Scientist: What surface does this nanobody cover on its target, an antitoxin? These are the sequences.

The target, possibly one domain of the protein: MCQISIKIPDAVLYDTHMSADEAAEFARRTVAMGYYTQNNVSIGYCAQIAGMTEEDFIKYLGQNQISIFQFGSKKEFMEELTNA

The starting nanobody: EVQLVESGGGLVQAGGSLRLFCAASGFTLSDYLTAWLRQAPGKRREWVADIESYGIIDYADSVKDRFTISRDNAKNTVSLQMNSLKPEDTAIYFCARVDVLEVGFGGISPLESAYWGQGTQVTVSS

In silico complex, binder last:
């Protein structure tokens, strides 16, 4: 498990009305989403980063209009579904 | 108990329209990927359209611009509006809840035990 730290200007938290705990949760979800969409990190690892179950992370993706079919995975998925 | 029931199939002339419905019980449709598939006589089952959790939609090229998938969360139903029907659209149409399995480096796969309805027959006469 790797730990990283970020500094956020106090004015940002004040202007967004976030506590430090709320900002930490926001940062975890944002980092997880970035790894998913931009770095092809698995749903399982991204859920772990976000502090969510995989089921909840899939719902979170949907709430943000992000498809579970990233990086051209759709054709293989549908071939497996139709072969089942 | 998870159940899916398709309805709305029938006989229609080429160029006509039909609307299929899929009623779900035992789970909330908006939490899952829901797909329409079809199987014509003597052919393999074919993906037609799907709707992801919270509304992302996609279509097979063969039905794009003719078919429209939609979901009514209050009624827990998914529908498939089929316009400009062709004889090659003749098939049994199935509604499925597809559970997703993570594989490999960000890959996903459907679980073999996806939940299916009984299907509804669509017949398009020329």
């Amino acid at each position: 498990m790797c730990q990283i730290s970020i500094k956020i200007p106090d004015a940002v938290l004040y202007d967004t009305h976030m506590s430090a705990d709320e900002a930490a949760e926001f940062a975890r979800r944002t980092v997880a989403m970035g790894y998913y969409t931009q770095n092809n990190v698995s749903i399982g690892y991204c859920a772990q980063i976000a502090g969510m179950t995989e089921e909840d992370f899939i719902k979170y993706l949907g709430q943000n209009q992000i498809s579970i079919f990233q990086f051209g995975s759709k054709k293989e998925f549908m071939e497996e579904l139709t072969n089942a | 108990e998870v159940q899916l029931v398709e309805s709305g199939g029938g006989l229609v002339q080429a160029g006509g329209s039909l609307r299929l419905f899929c009623a779900a019980s035992g789970f909330t449709l908006s939490d899952y990927l829901t797909a329409w598939l079809r199987q014509a006589p003597g052919k393999r089952r074919e993906w037609v359209a799907d709707i992801e959790s919270y509304g992302i939609i996609d279509y097979a090229d063969s039905v794009k611009d003719r078919f429209t998938i939609s979901r009514d969360n209050a009624k827990n139903t998914v529908s498939l509006q089929m316009n400009s029907l062709k004889p090659e659209d003749t098939a049994i149409y199935f509604c499925a809840r597809v559970d997703v399995l993570e594989v490999g480096f960000g890959g996903i796969s459907p679980l073999e035990s996806a939940y299916w309805g009984q299907g509804t027959q669509v017949t398009v006469s020329s």

Colleague: It mainly covers two helical stretches and the loop between them, a mix of hydrophobic, polar and charged side chains. Every structure and binding effect we discuss is a computational prediction, not a measurement. Numbering runs sequentially along each chain, without an antibody scheme, and each round is compared with the baseline, the best design so far.

Scientist: How would V98H, in the binder's CDR3, change the interaction?

Colleague: It is predicted to weaken it. Val98 rests against the target's Phe77 and Leu81, while the histidine variant has no reliable pose. A polar ring probably suits that hydrophobic pair poorly.

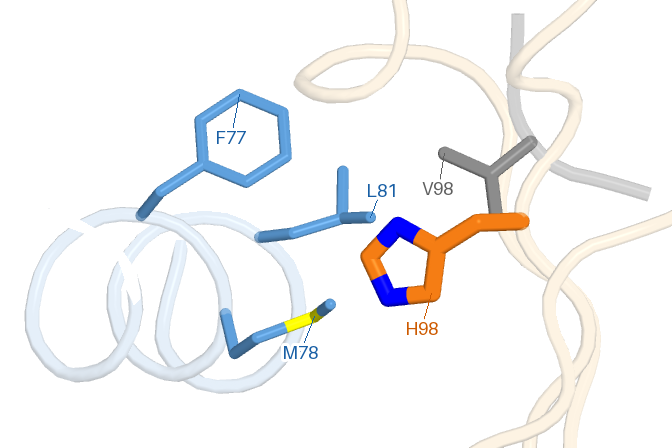
V98H near target Phe77, Met78 and Leu81, with the old side chain gray, the new one orange and target residues blue. Dashes in these pictures mark polar contacts in a single prediction; some don't hold up in repeat predictions, and the text doesn't count them.

Scientist: Does D58Y, in CDR2, tend to improve or spoil binding?

Colleague: It tends to spoil predicted binding. The binder's Asp58 forms a salt bridge with the target's Lys74. The variant cannot be placed with confidence, but tyrosine lacks the negative charge for that pairing, which may explain the loss.

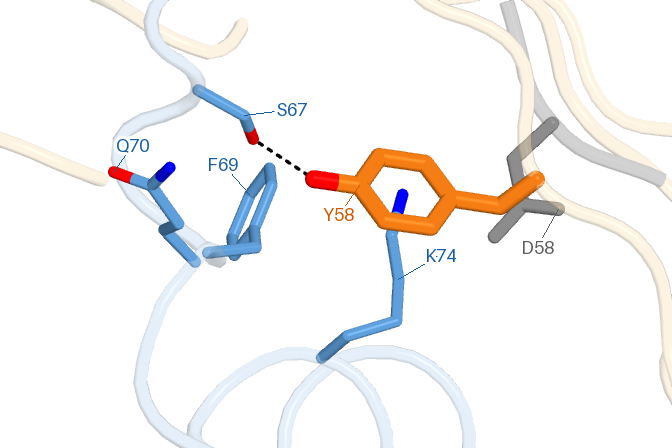
D58Y near target Ser67, Phe69, Gln70 and Lys74.

Scientist: Where does V98I/E102G, both in CDR3, land relative to the baseline?

Colleague: Above it in the predictions, so both substitutions carry forward. Ile98 keeps valine's contacts with target Phe77 and Leu81 while offering an extra carbon. Glu102 hydrogen-bonds to target Ser42 and the Gly44 backbone, but lies near the target's similarly charged Glu54; glycine only grazes target Ile43 and Glu54. Elsewhere, binder Phe105 gains contact with target Tyr45, and binder Glu52 loses its packing against target Phe69. Fuller packing or less repulsion could be responsible, and neither substitution can take sole credit.

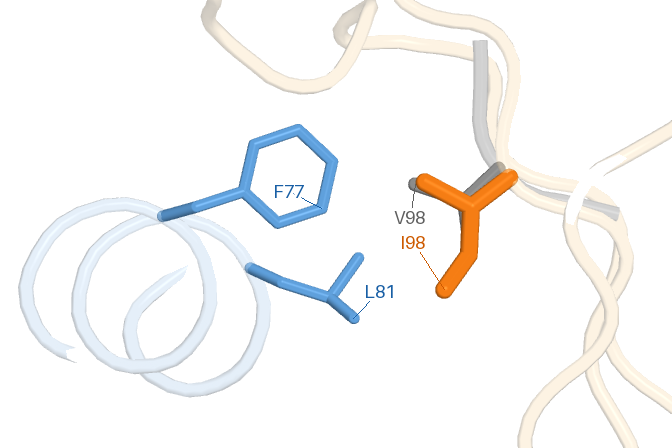
V98I near target Phe77 and Leu81.

Scientist: What would Y54N/I108V, in CDR2 and CDR3 respectively, do to the interaction?

Colleague: It would be expected to weaken it. Tyr54 lies against target Gly62 and Gln63, its backbone hydrogen-bonding to Gln65. Asparagine instead touches target Ile58 and Gly62 and bonds to the Ile58 backbone. Ile108 meets target Ile43, Ile68 and Phe77, whereas valine finds no lasting partner. The pose also shifts and other contacts change, so the cause is hard to assign.

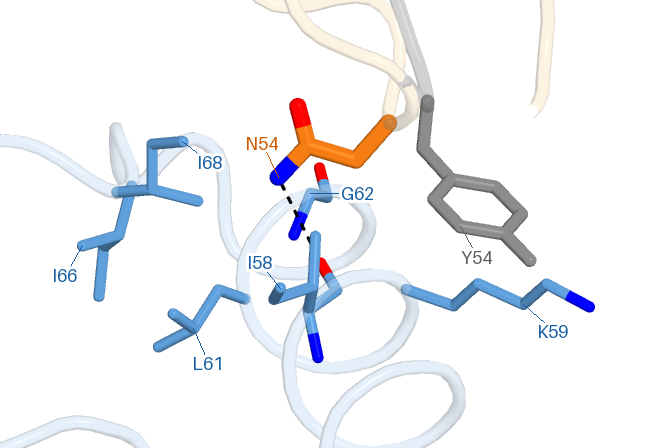
Y54N near target Ile58, Gly62 and Ile66, with the old binder laid onto the new pose.

Scientist: Does L33Y, in CDR1, help or hurt?

Colleague: It hurts predicted binding. Leu33 nestles against the target's Phe69 and Phe77, and no convincing pose emerges with tyrosine. Its larger, hydroxyl-tipped ring may not fit beside those two aromatic rings.

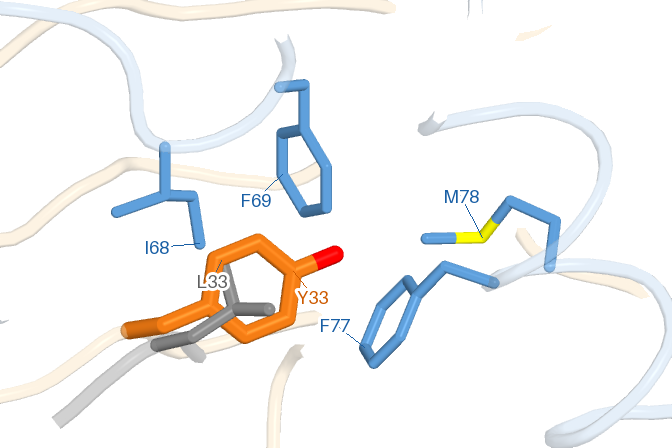
L33Y near target Ile68, Phe69, Phe77 and Met78.

Scientist: Where does I56T/I98V rank?

Colleague: Far below the baseline, as computed. Ile56 in CDR2 lies along the target's loop at Gln65, Ile66 and Ser67, while Ile98 covers target Phe77 and Leu81. Both substitutions trim hydrophobic surface, plausibly loosening two patches at once, though there is no trustworthy pose to confirm that.

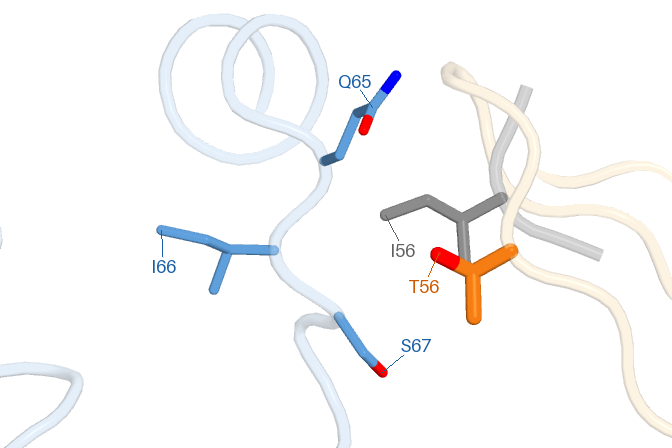
I56T near target Gln65, Ile66 and Ser67.

Scientist: How would Y54N alone change the interaction?

Colleague: It would weaken the modelled interaction. Asparagine keeps contact with target Gly62 but loses Gln63 and the hydrogen bond to Gln65, although binder Asp50 gains contact with target Met78. So Y54N is costly even without I108V, probably because tyrosine's broad ring covers this helix end better.

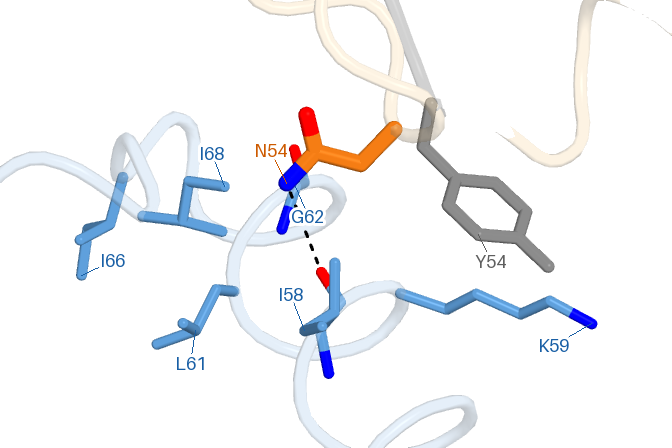
Y54N near target Ile58, Leu61 and Gly62, with the old binder superimposed on the new pose.

Scientist: Does I98E/G104H, in CDR3, tend to improve or spoil binding?

Colleague: It is predicted to spoil it badly. In the baseline, Ile98 sits on target Phe77 and Leu81, and Gly104 just brushes target Ser42. The variant has no dependable pose. Burying a charge against hydrophobic residues is usually expensive, but the histidine could contribute too.

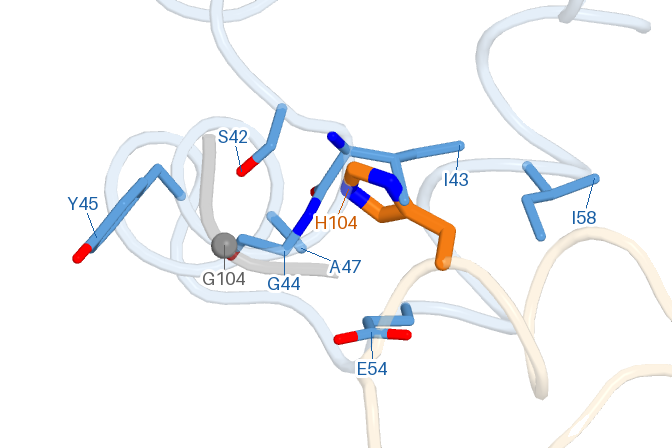
G104H near target Ser42, Ile43 and Glu54, with the variant laid onto the earlier design's pose.

Scientist: Where does L101Y, also in CDR3, land?

Colleague: Below the baseline in predicted binding. Neither leucine nor tyrosine touches the target consistently here, so the contacts do not explain the result.

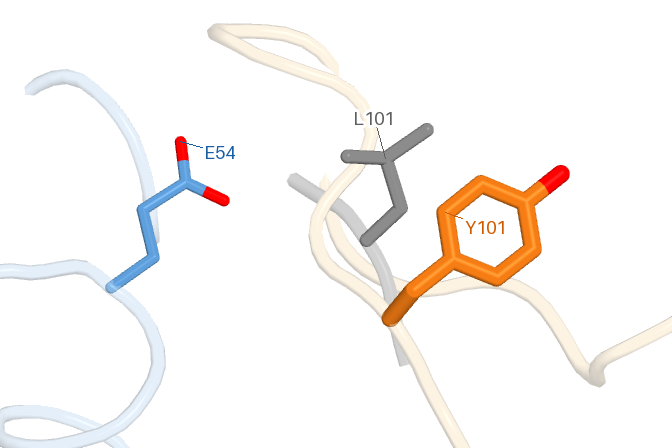
L101Y near target Glu54.

Scientist: How would D50E, in CDR2, affect the interaction?

Colleague: It would weaken it greatly, according to the prediction. Asp50, like the binder's Asp58, makes a salt bridge to target Lys74. Glutamate keeps the charge, yet the variant cannot be reliably positioned. Its extra methylene may misplace the carboxylate, suggesting that reach matters as well as charge.

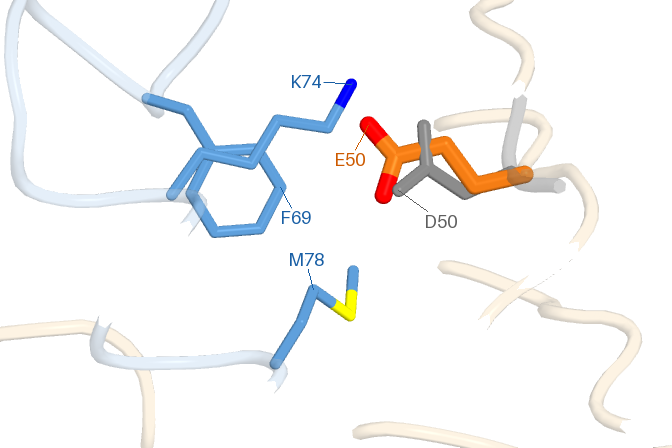
D50E near target Phe69, Lys74 and Met78.

Scientist: Does I108F improve binding or spoil it?

Colleague: It seems to do neither in the predictions, so isoleucine stays. Its contacts with target Ile43, Ile68 and Phe77 disappear, and phenylalanine makes no stable replacements. Those contacts may therefore be dispensable.

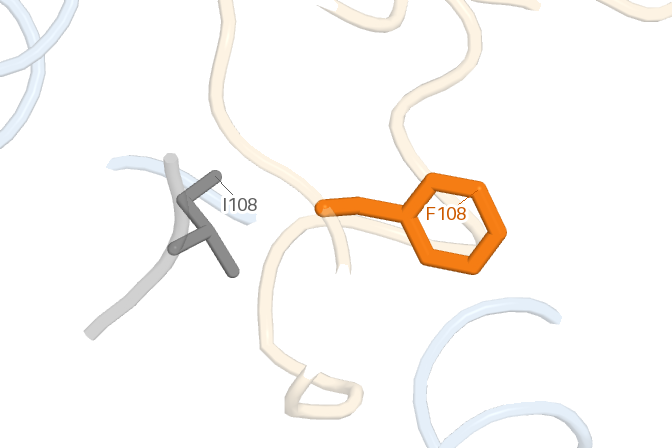
I108F with the old binder laid onto the new pose and no target residue close enough to draw.

Scientist: Where does the CDR3 pair I108L/S109E stand against the baseline?

Colleague: Below it, as modelled. Leucine trades isoleucine's partners for target Phe69. Ser109 hydrogen-bonds to target Glu80, whereas glutamate holds no steady contact, perhaps because the two acids repel. The pose shifts as well: binder Leu33, Ala35 and Leu37 meet target Met78, while binder Arg44 loses its hydrogen bond to target Asn83. Either substitution could be responsible.

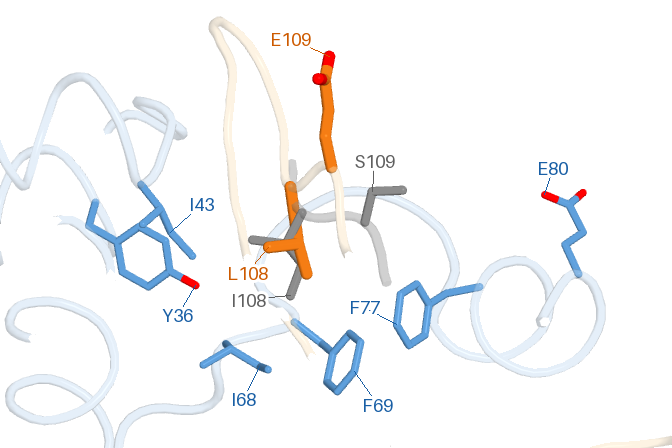
I108L/S109E near target Ile43, Ile68, Phe69, Phe77 and Glu80.

Scientist: How would G104L change the interaction?

Colleague: It is predicted to strengthen it, and it joins the baseline. Where glycine barely reaches target Ser42, leucine packs against target Ile68, plausibly giving CDR3 another hydrophobic foothold. The binder also repositions. Its Asp50, Ile98 and Val100 gain packing against target Lys74, Met78 and Phe69 respectively, while its Leu33 and Val100 leave target Phe77 and its Phe105 leaves target Tyr45. The benefit may partly reflect that rearrangement.

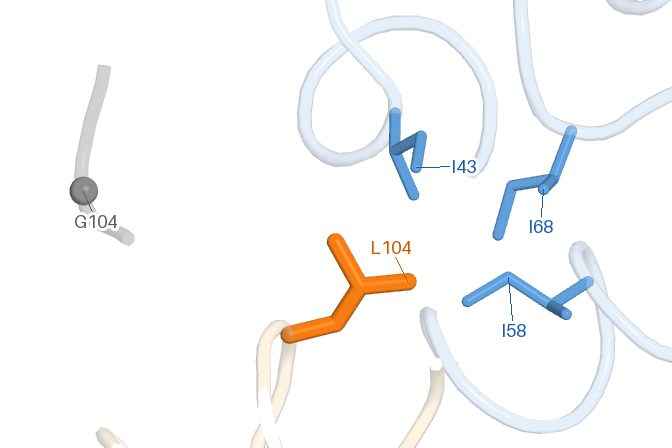
G104L near target Ile43, Ile58 and Ile68, with the old binder laid onto the new pose.

Scientist: Does Y54N/L111A tend to help or harm binding?

Colleague: It tends to harm computed binding. Asparagine touches target Ile58 and Gly62 and bonds to the Ile58 backbone, giving up Gln63 and Gln65. In CDR3, Leu111 now rests on target Ala84, while alanine only skims target Glu80 and Leu81. The result fits the other Y54N variants, leaving alanine's share unknown.

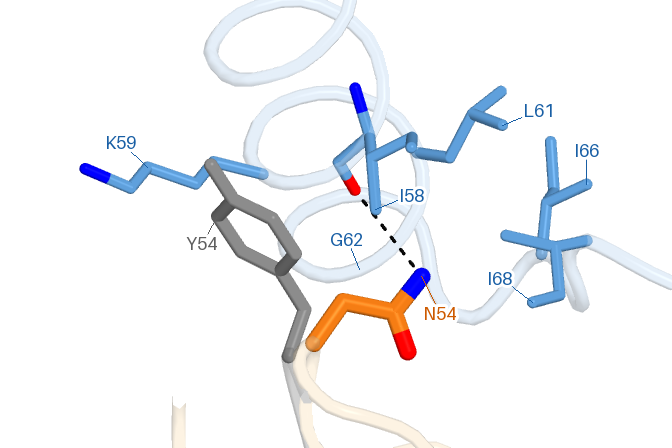
Y54N near target Ile58, Lys59 and Gly62, with the old binder overlaid on the new pose.

Scientist: Where does F105V, in CDR3, land?

Colleague: Above the baseline in the predictions, so it is kept. Phe105 spans target Glu54, Glu55 and Ile58, while valine touches only Glu54. Binder Leu101 and Leu104 take up target Glu55 and Ile58 respectively, and binder Glu52 regains target Phe69, though the packing gained by Asp50, Ile98 and Val100 with G104L is lost. The smaller side chain may let its neighbours settle against the helix.

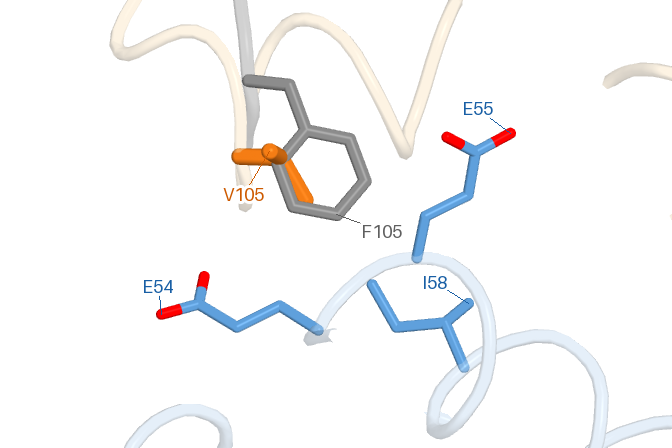
F105V near target Glu54, Glu55 and Ile58.

Scientist: What would E52N/Y54T, both in CDR2, do to the interaction?

Colleague: It would be expected to weaken it sharply. Glu52 hydrogen-bonds to target Ser67 and the Ile68 backbone and lies against Ser67 and Phe69, while Tyr54 engages target Gly62, Gln63 and Gln65. No credible pose emerges for the variant. The shorter side chains may fail to reach their partners, but their effects cannot be separated.

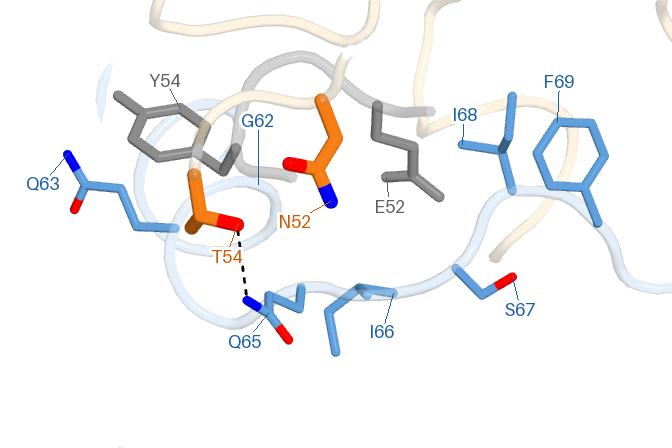
E52N/Y54T near target Gly62, Gln63, Gln65, Ser67, Ile68 and Phe69.

Scientist: Which design ranks highest overall?

Colleague: The one carrying V98I/E102G/G104L/F105V. Its predicted binding is far better than the starting design's, with moderate confidence in the modelled interface.

Its sequence is: EVQLVESGGGLVQAGGSLRLFCAASGFTLSDYLTAWLRQAPGKRREWVADIESYGIIDYADSVKDRFTISRDNAKNTVSLQMNSLKPEDTAIYFCARIDVLGVLVGGISPLESAYWGQGTQVTVSS

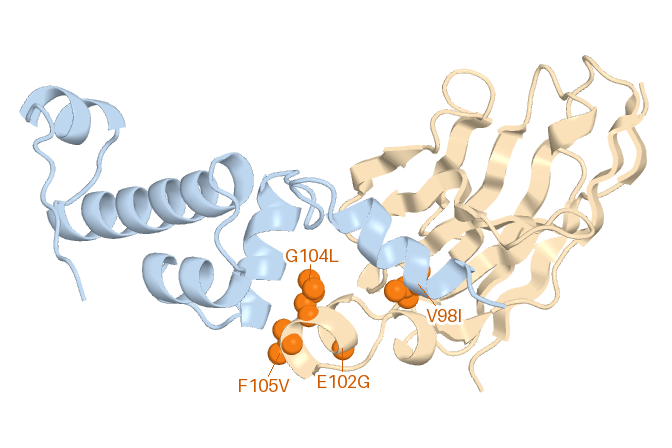
The whole final complex, with the target pale blue, the binder pale orange and side chains that differ from the start as orange spheres.

Scientist: So what does this target want from a binder?

Colleague: The predictions favor aliphatic side chains on its hydrophobic patch: binder Ile98 against target Phe77 and Leu81, and binder Leu33 against target Phe69. The framework's Trp47 and Trp116 add packing, though neither is varied. Target Lys74 is best served by two short acids, binder Asp50 and Asp58. Along the target's loop and the adjoining helix end, the favored CDR2 offers Glu52 for hydrogen bonds, an aromatic Tyr54 and a hydrophobic Ile56. In CDR3, the predictions favor leucine at 101 and 104 and a compact valine at 105, with Gly102 supported only alongside Ile98.

They disfavor polar or charged residues at binder position 98, tyrosine at 33, 58 or 101, asparagine at 54 and a longer acid at 50. Placing binder acids near target Glu54 or Glu80 also looks unfavorable, though that inference rests on paired substitutions.